Side-chain swaps in an antibody Fv against a glutaredoxin domain-containing protein

Target, from Planctomycetota: MNPTGELLVFTQETCPKCDEAKKKLKAAGMEYKEIRVDTIEGRAEFALHISSINTTPAFYYNGAEYRKVEDVLKQRGK

Starting Fv: VH: QVQLVQSGAEVKKPGSSVKVSCKASGGIRRLLAVSWVRQAPGQGLEWMGGIYLINGKTNYAQKFQGRVTITADESSAYMELSSLRSEDTAVYYCATEDYDYNDPAFAYWGQGTLVTVSS VL: DIQMTQSPSTLSASVGDRVTITCRASQNFGNSFAWYQQKPGKAPNLLIYKASNLATGVPSRFSGSGSGTEFTLTISSLQPDDLATYYCQQGLFIPTFGQGTKVEVK

Co-folded model of the target and the binder:
Amino acid sequence: MNPTGELLVFTQETCPKCDEAKKKLKAAGMEYKEIRVDTIEGRAEFALHISSINTTPAFYYNGAEYRKVEDVLKQRGK
Amino acid sequence: QVQLVQSGAEVKKPGSSVKVSCKASGGIRRLLAVSWVRQAPGQGLEWMGGIYLINGKTNYAQKFQGRVTITADESSAYMELSSLRSEDTAVYYCATEDYDYNDPAFAYWGQGTLVTVSS
Amino acid sequence: DIQMTQSPSTLSASVGDRVTITCRASQNFGNSFAWYQQKPGKAPNLLIYKASNLATGVPSRFSGSGSGTEFTLTISSLQPDDLATYYCQQGLFIPTFGQGTKVEVK
Repeated sequence: MNPTGELLVFTQETCPKCDEAKKKLKAAGMEYKEIRVDTIEGRAEFALHISSINTTPAFYYNGAEYRKVEDVLKQRGK
Repeated sequence: QVQLVQSGAEVKKPGSSVKVSCKASGGIRRLLAVSWVRQAPGQGLEWMGGIYLINGKTNYAQKFQGRVTITADESSAYMELSSLRSEDTAVYYCATEDYDYNDPAFAYWGQGTLVTVSS
Repeated sequence: DIQMTQSPSTLSASVGDRVTITCRASQNFGNSFAWYQQKPGKAPNLLIYKASNLATGVPSRFSGSGSGTEFTLTISSLQPDDLATYYCQQGLFIPTFGQGTKVEVK
């Protein structure tokens, strides 16, 4: 079952964990919008969606924030 | 093209609190965020915390967590530091980024507010 | 937290000298990295953003380079007006400054 919301993936330049997370999402066939927090627009969008995480990668999916890509993948099909 | 103007110097006793204001030309709400940075005499720069103006989300340096409160209204951002000690004597700056640089670097700084903590 | 270490702490050089200041980070941050100049009694002034981009109005004798954990600020030909303390800074979420490098002109 396809997810009903847009997955936002917050990343920054030179972020091996971000690259790894994106690779896992692509391998799982999960579409996402990448948002670069090292831009003003990306930081604004980060502040709108993320309340307790101060690291990258960070994920926003179906109204919730996540630290780990694996936890996002558990939400797939719900 | 952002001018940040801060409130004037203050002299405080140990144990009291201080609240410094920072007013932006064109209104504080035009800014993405305002940060507060202090500098003790002869010392380096130390980030204390910041506030995102779109939703009031704050982030504080661990050293100041529990003693600093950063707020904003339509015209100004504020930094309040409680339980003052002599070590808190410093110049306090507000600072913000430039949208055209598209980077978190602090392109605009207030003039600084000297806070002196002495008995 | 991220640690930023500048070297040297103080340097003295003659007008016309090439001056290099190094900043080392405890972790890799990418290139969201800045340099500031602070003259006595004044607020800091942004020189370099994104590791190598010159801020508006900054003289071309200033340049920045580096990536990963090591960054440099270079003044190609020191001028008397460059008497100042220089700070590096990194951090998207929790800004961290280096301890400063005081530049004295002989």

The site comprised a helical stretch from I40 to L48 and loops around Q12, D38 and T55. Initially, the heavy chain (HC) lay against the helix, with a salt bridge from HC E97 to R43, while the light chain (LC) mainly met the loops. Binder residues carry HC or LC, all others belong to the target, and numbering is sequential along each chain. All structures and binding effects were computed rather than measured.

Round 1 combined HC L32F, HC P104N, LC F29Y and LC G30L. The predicted outcome was essentially no change in affinity. HC F32 covered I40, R43 and A44 as leucine had, HC N104 loosened from R43, and LC L30 only grazed the target. LC Y29 traded a backbone hydrogen bond to Q12 for packing against N54 and T55. Gains and losses may have cancelled as the pose shifted, and the starting design remained the current lead.

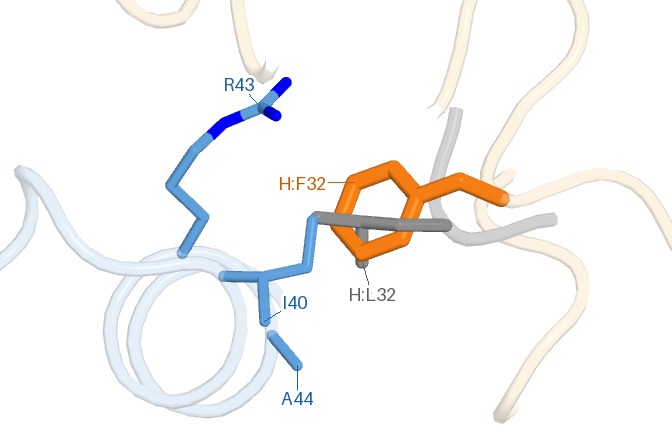
HC L32F beside I40, R43 and A44, with the old side chain gray, the new one orange and target residues blue. These views use one predicted model apiece and draw its polar contacts as dashes; the description keeps to bonds found in a majority of the models.

In round 2, the predicted affinity of the HC D98L variant came out behind the current lead. The aspartate had only brushed I40, and the variant could not be placed reliably. So faint a contact did not explain the loss, although the aspartate may have supported the shape of CDR-H3.

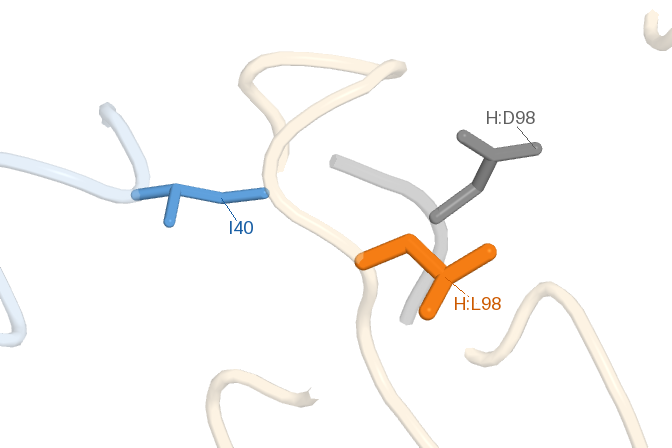
HC D98L near I40, with the variant laid onto the earlier pose.

Round 3 introduced HC Y99P, which tended to improve modelled binding. Proline packed against I40 as tyrosine had, but the pose shifted. HC Y52 gained I40 and A44, and HC I54 moved from L48 to E41, while HC N55 lost its hydrogen bond to the A47 backbone. The compact, rigid ring plausibly let the helix settle better against CDR-H2. This variant became the current lead.

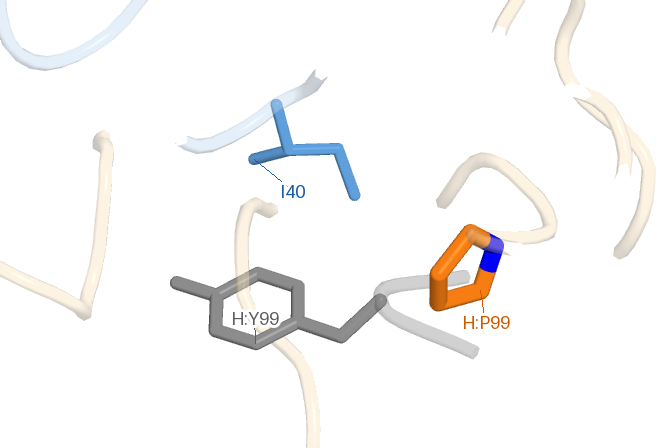
HC Y99P beside I40.

When HC L32R and HC E97R were applied in round 4, predicted binding went down sharply. Both original residues had packed against I40, and the glutamate had paired with R43. No dependable pose emerged. Replacing that salt bridge with like charges and putting arginine beside a hydrophobic residue were both plausible causes.

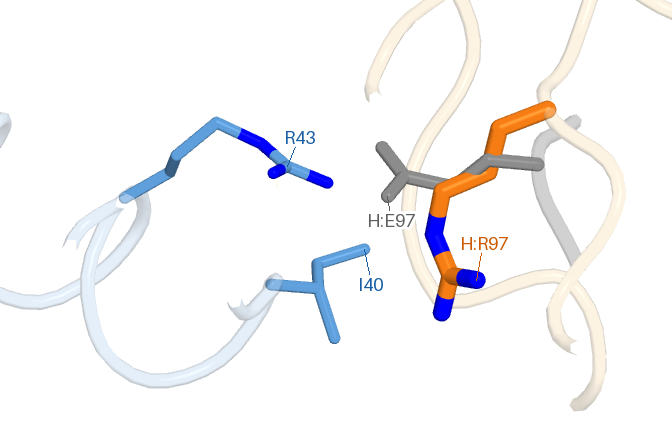
HC E97R with I40 and R43.

Round 5 combined HC K57F, LC F29S, LC L92Q and LC F93N. The predicted outcome was a large loss of affinity. HC K57 had rested on A47, and LC F29 had skimmed Q12. LC L92 had covered Q12 and V37, and LC F93 had filled a patch formed by V37, F46 and N54 to T56. Making both CDR-L3 residues polar may have removed too much packing, but the variant's pose was too uncertain to confirm this.

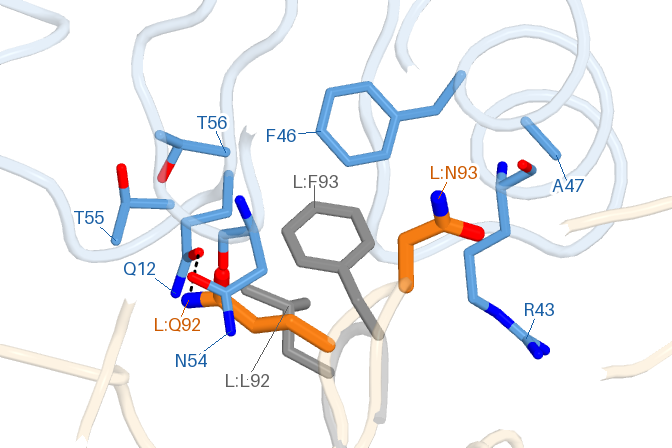
LC F93N and LC L92Q with Q12, R43, F46, A47 and N54 to T56.

In round 6, the variant with LC S32A and LC P95F came out behind the current lead in computed affinity. LC position 32 only grazed Q12 with either residue, and LC position 95 had no stable target contact. Across the interface, however, HC Y52 lost I40, R43 and A44, suggesting an indirect effect, perhaps through the shape of CDR-L3.

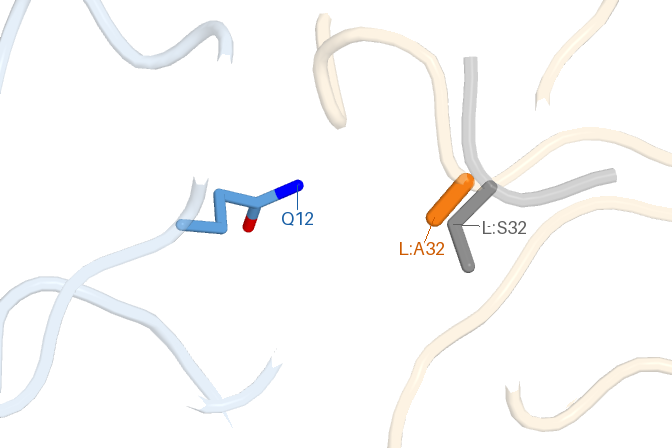
LC S32A near Q12.

Round 7 paired HC Y52N with HC N55D, which tended to worsen modelled binding greatly. The tyrosine had spanned I40, R43, A44 and A47, while HC N55 had hydrogen-bonded to the A44 backbone and touched L48. The variant found no reliable placement. Asparagine offers little of a ring's surface, and aspartate cannot donate a hydrogen bond to a carbonyl, so either swap could have contributed.

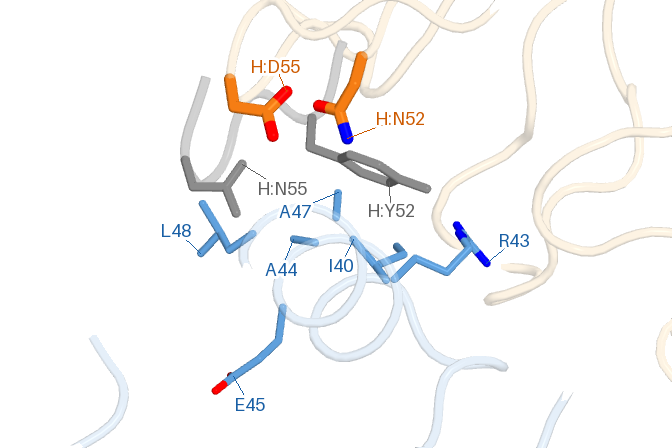
HC Y52N and HC N55D with I40, R43, A44, E45, A47 and L48.

With HC L32M and HC N102D in round 8, predicted binding fell steeply. Methionine preserved the packing on I40. HC N102 had lightly touched D38 and T39, whereas the aspartate sat close to the like-charged E41. The pose shifted, parting HC Y52 from I40 and HC I54 from E41. Repulsion was a likely contributor, although neither swap was tested alone.

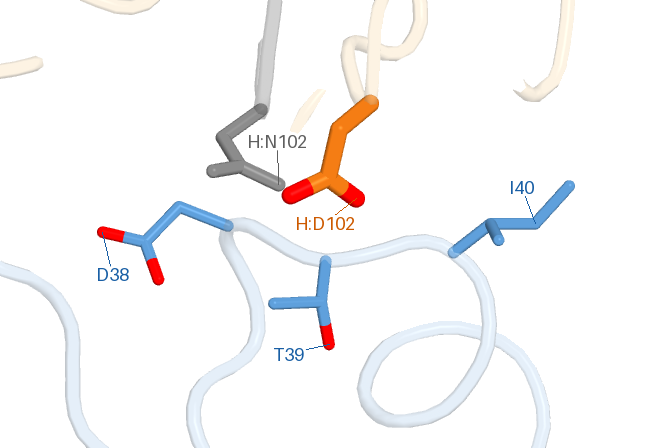
HC N102D with D38, T39 and I40.

Round 9 tested LC F93Q alone. The predicted outcome was a loss of affinity. Glutamine kept F46, reached A47 and hydrogen-bonded to the backbones of A47 and I50, but gave up V37 and N54 to T56. In this background, the new bonds apparently did not repay the lost aromatic packing.

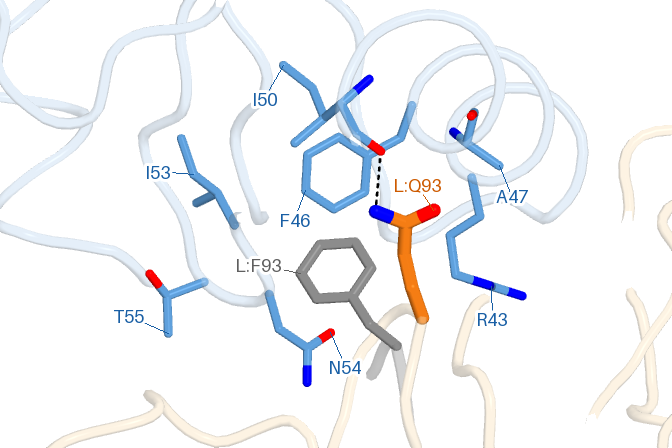
LC F93Q with R43, F46, A47, I50 and I53 to T55.

In round 10, the predicted affinity of the HC Y52F variant fell short of the current lead. Phenylalanine covered the same helix residues, but the pose shifted, HC N55 lost A44 and L48, and HC E97 left I40. The tyrosine hydroxyl may have helped position its neighbours, although it showed no hydrogen bond to the target.

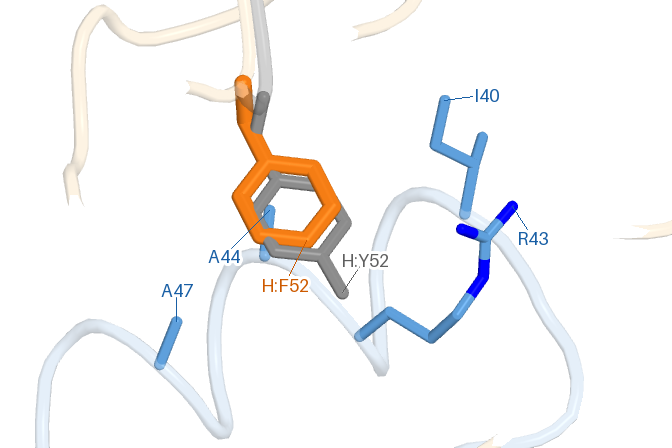
HC Y52F against I40, R43, A44 and A47.

Round 11 brought HC Y52S and LC L92Y, which together weakened modelled binding severely. No trustworthy pose was obtained. Serine was probably too small to cover the helix as tyrosine had, and a ring may have crowded the space that LC L92 had occupied against Q12 and V37.

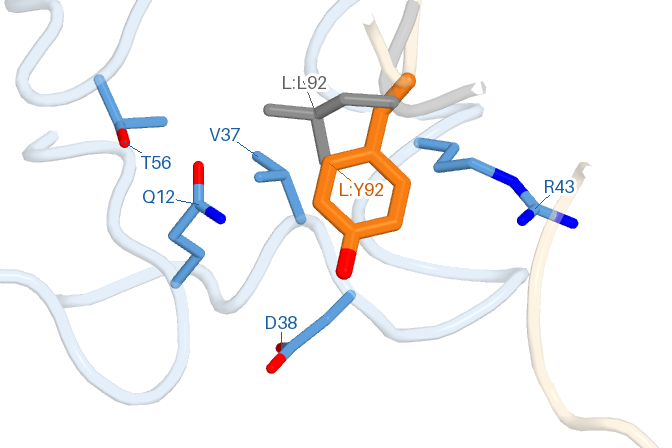
LC L92Y with Q12, V37, D38, R43 and T56.

When HC D103S, LC F29Y, LC G30N and LC F93Q were applied in round 12, predicted binding went up. HC S103 kept the backbone-to-backbone hydrogen bond with D38 while removing a negative charge near it. LC Y29, replacing a ring that had only skimmed Q12, bonded to Q12 through its backbone and packed against N54 and T55. Where glycine had made no lasting contact, LC N30 hydrogen-bonded to Q12 and T56 and packed against Q12, T14 and C15. LC Q93 retained F46 and bonded to the R43 backbone. Since LC F93Q alone had been unfavorable, CDR-L1 may have compensated by taking over the N54 to T56 loop. All four swaps entered the current lead.

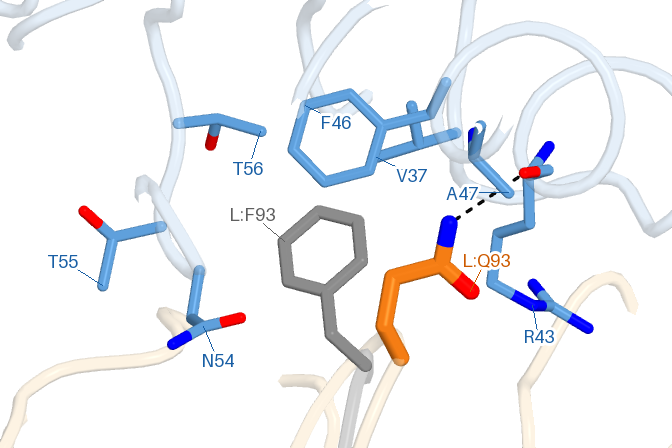
LC F93Q with V37, R43, F46, A47 and N54 to T56.

Round 13 paired HC N102T with LC S32A. The predicted outcome was a gain of affinity. Threonine packed against D38 as asparagine had, and alanine grazed Q12 as serine had, so the contacts did not account for the gain. Both swaps were carried forward.

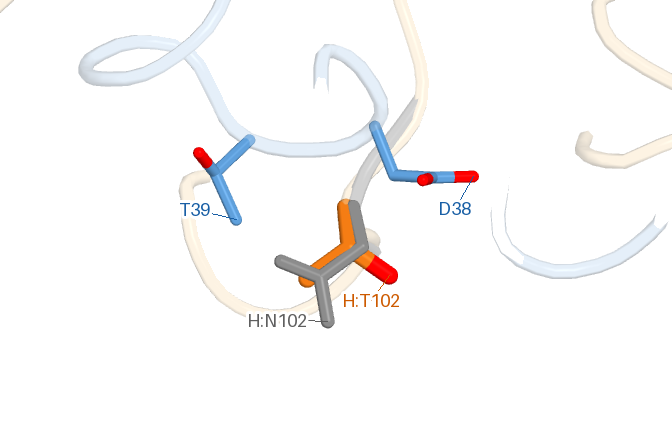
HC N102T with D38 and T39.

In round 14, the variant with HC Y52V, HC N55G, LC Y29P and LC N30W came out far behind the current lead in predicted affinity. Its pose was unresolved. The HC swaps shrank side chains that had held the helix, and the LC swaps replaced residues bonded to Q12, so both sides of the interface were probably compromised.

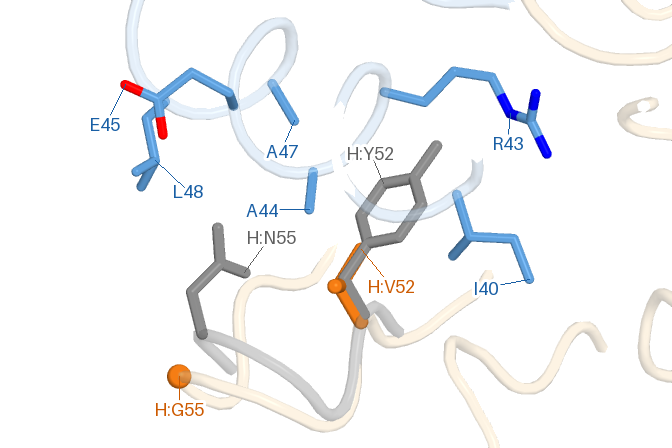
HC Y52V and HC N55G with I40, R43, A44, E45, A47 and L48, the variant laid onto the earlier pose.

Round 15 introduced LC Y29W and LC N31D, which tended to worsen modelled binding. Tryptophan retained the tyrosine's contacts, and aspartate turned a faint touch on Q12 and T14 into a hydrogen bond with T14. These contacts left the loss unexplained, although an added acid near E13 may have been costly.

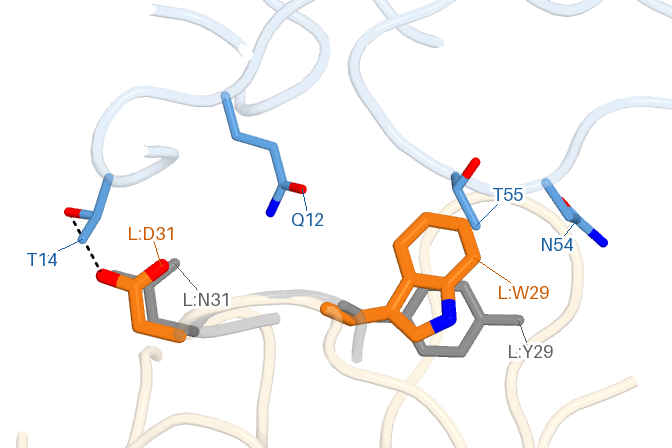
LC Y29W and LC N31D with Q12, T14, N54 and T55.

With HC Y52F and LC N31S in round 16, predicted binding dropped sharply. Serine went beyond the asparagine's light touch to bond with and pack against Q12. However, the pose shifted, HC F52 kept only A47, and HC L32 and HC I54 both left I40. As in round 10, removing the hydroxyl appeared to unsettle the heavy chain, though LC N31S may have contributed.

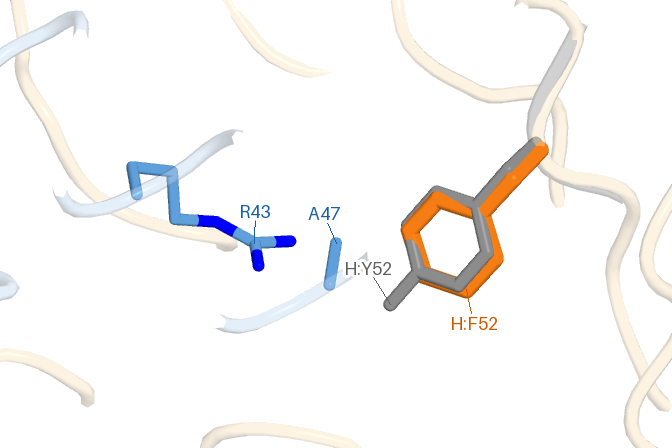
HC Y52F with R43 and A47, the old binder laid onto the new pose.

The best design came from round 13 and carried HC Y99P, HC N102T, HC D103S, LC F29Y, LC G30N, LC S32A and LC F93Q. Its predicted binding was far better than that of the starting Fv, and its interface was modelled with confidence.

Final Fv: VH: QVQLVQSGAEVKKPGSSVKVSCKASGGIRRLLAVSWVRQAPGQGLEWMGGIYLINGKTNYAQKFQGRVTITADESSAYMELSSLRSEDTAVYYCATEDPDYTSPAFAYWGQGTLVTVSS VL: DIQMTQSPSTLSASVGDRVTITCRASQNYNNAFAWYQQKPGKAPNLLIYKASNLATGVPSRFSGSGSGTEFTLTISSLQPDDLATYYCQQGLQIPTFGQGTKVEVK

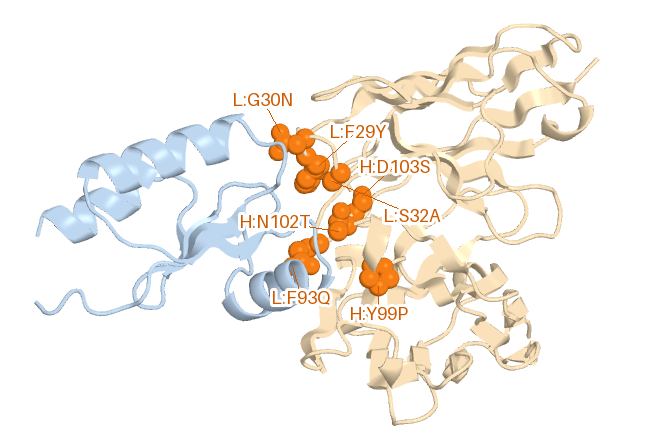
The final complex, with the target pale blue, the binder pale orange and side chains that differ from the start as orange spheres.

On the helix, the predictions favored tyrosine at HC 52, compact proline at HC 99, and nonpolar packing on I40 from HC L32 and HC I54. The favored design also kept HC N55 bonded to the A44 backbone and the acidic HC E97 paired with R43. Near D38, neutral HC T102 and HC S103 were preferred. On the loops, the favored arrangement had LC Y29 over N54 and T55, LC N30 bonded to Q12, LC L92 against V37, and LC K50 paired with E13. Glutamine at LC 93 was favorable only alongside the other round 12 swaps. The predictions argued against replacing HC Y52 or HC D98, and, less directly because those swaps came in groups, against a positive charge facing R43 or an added acid near E41.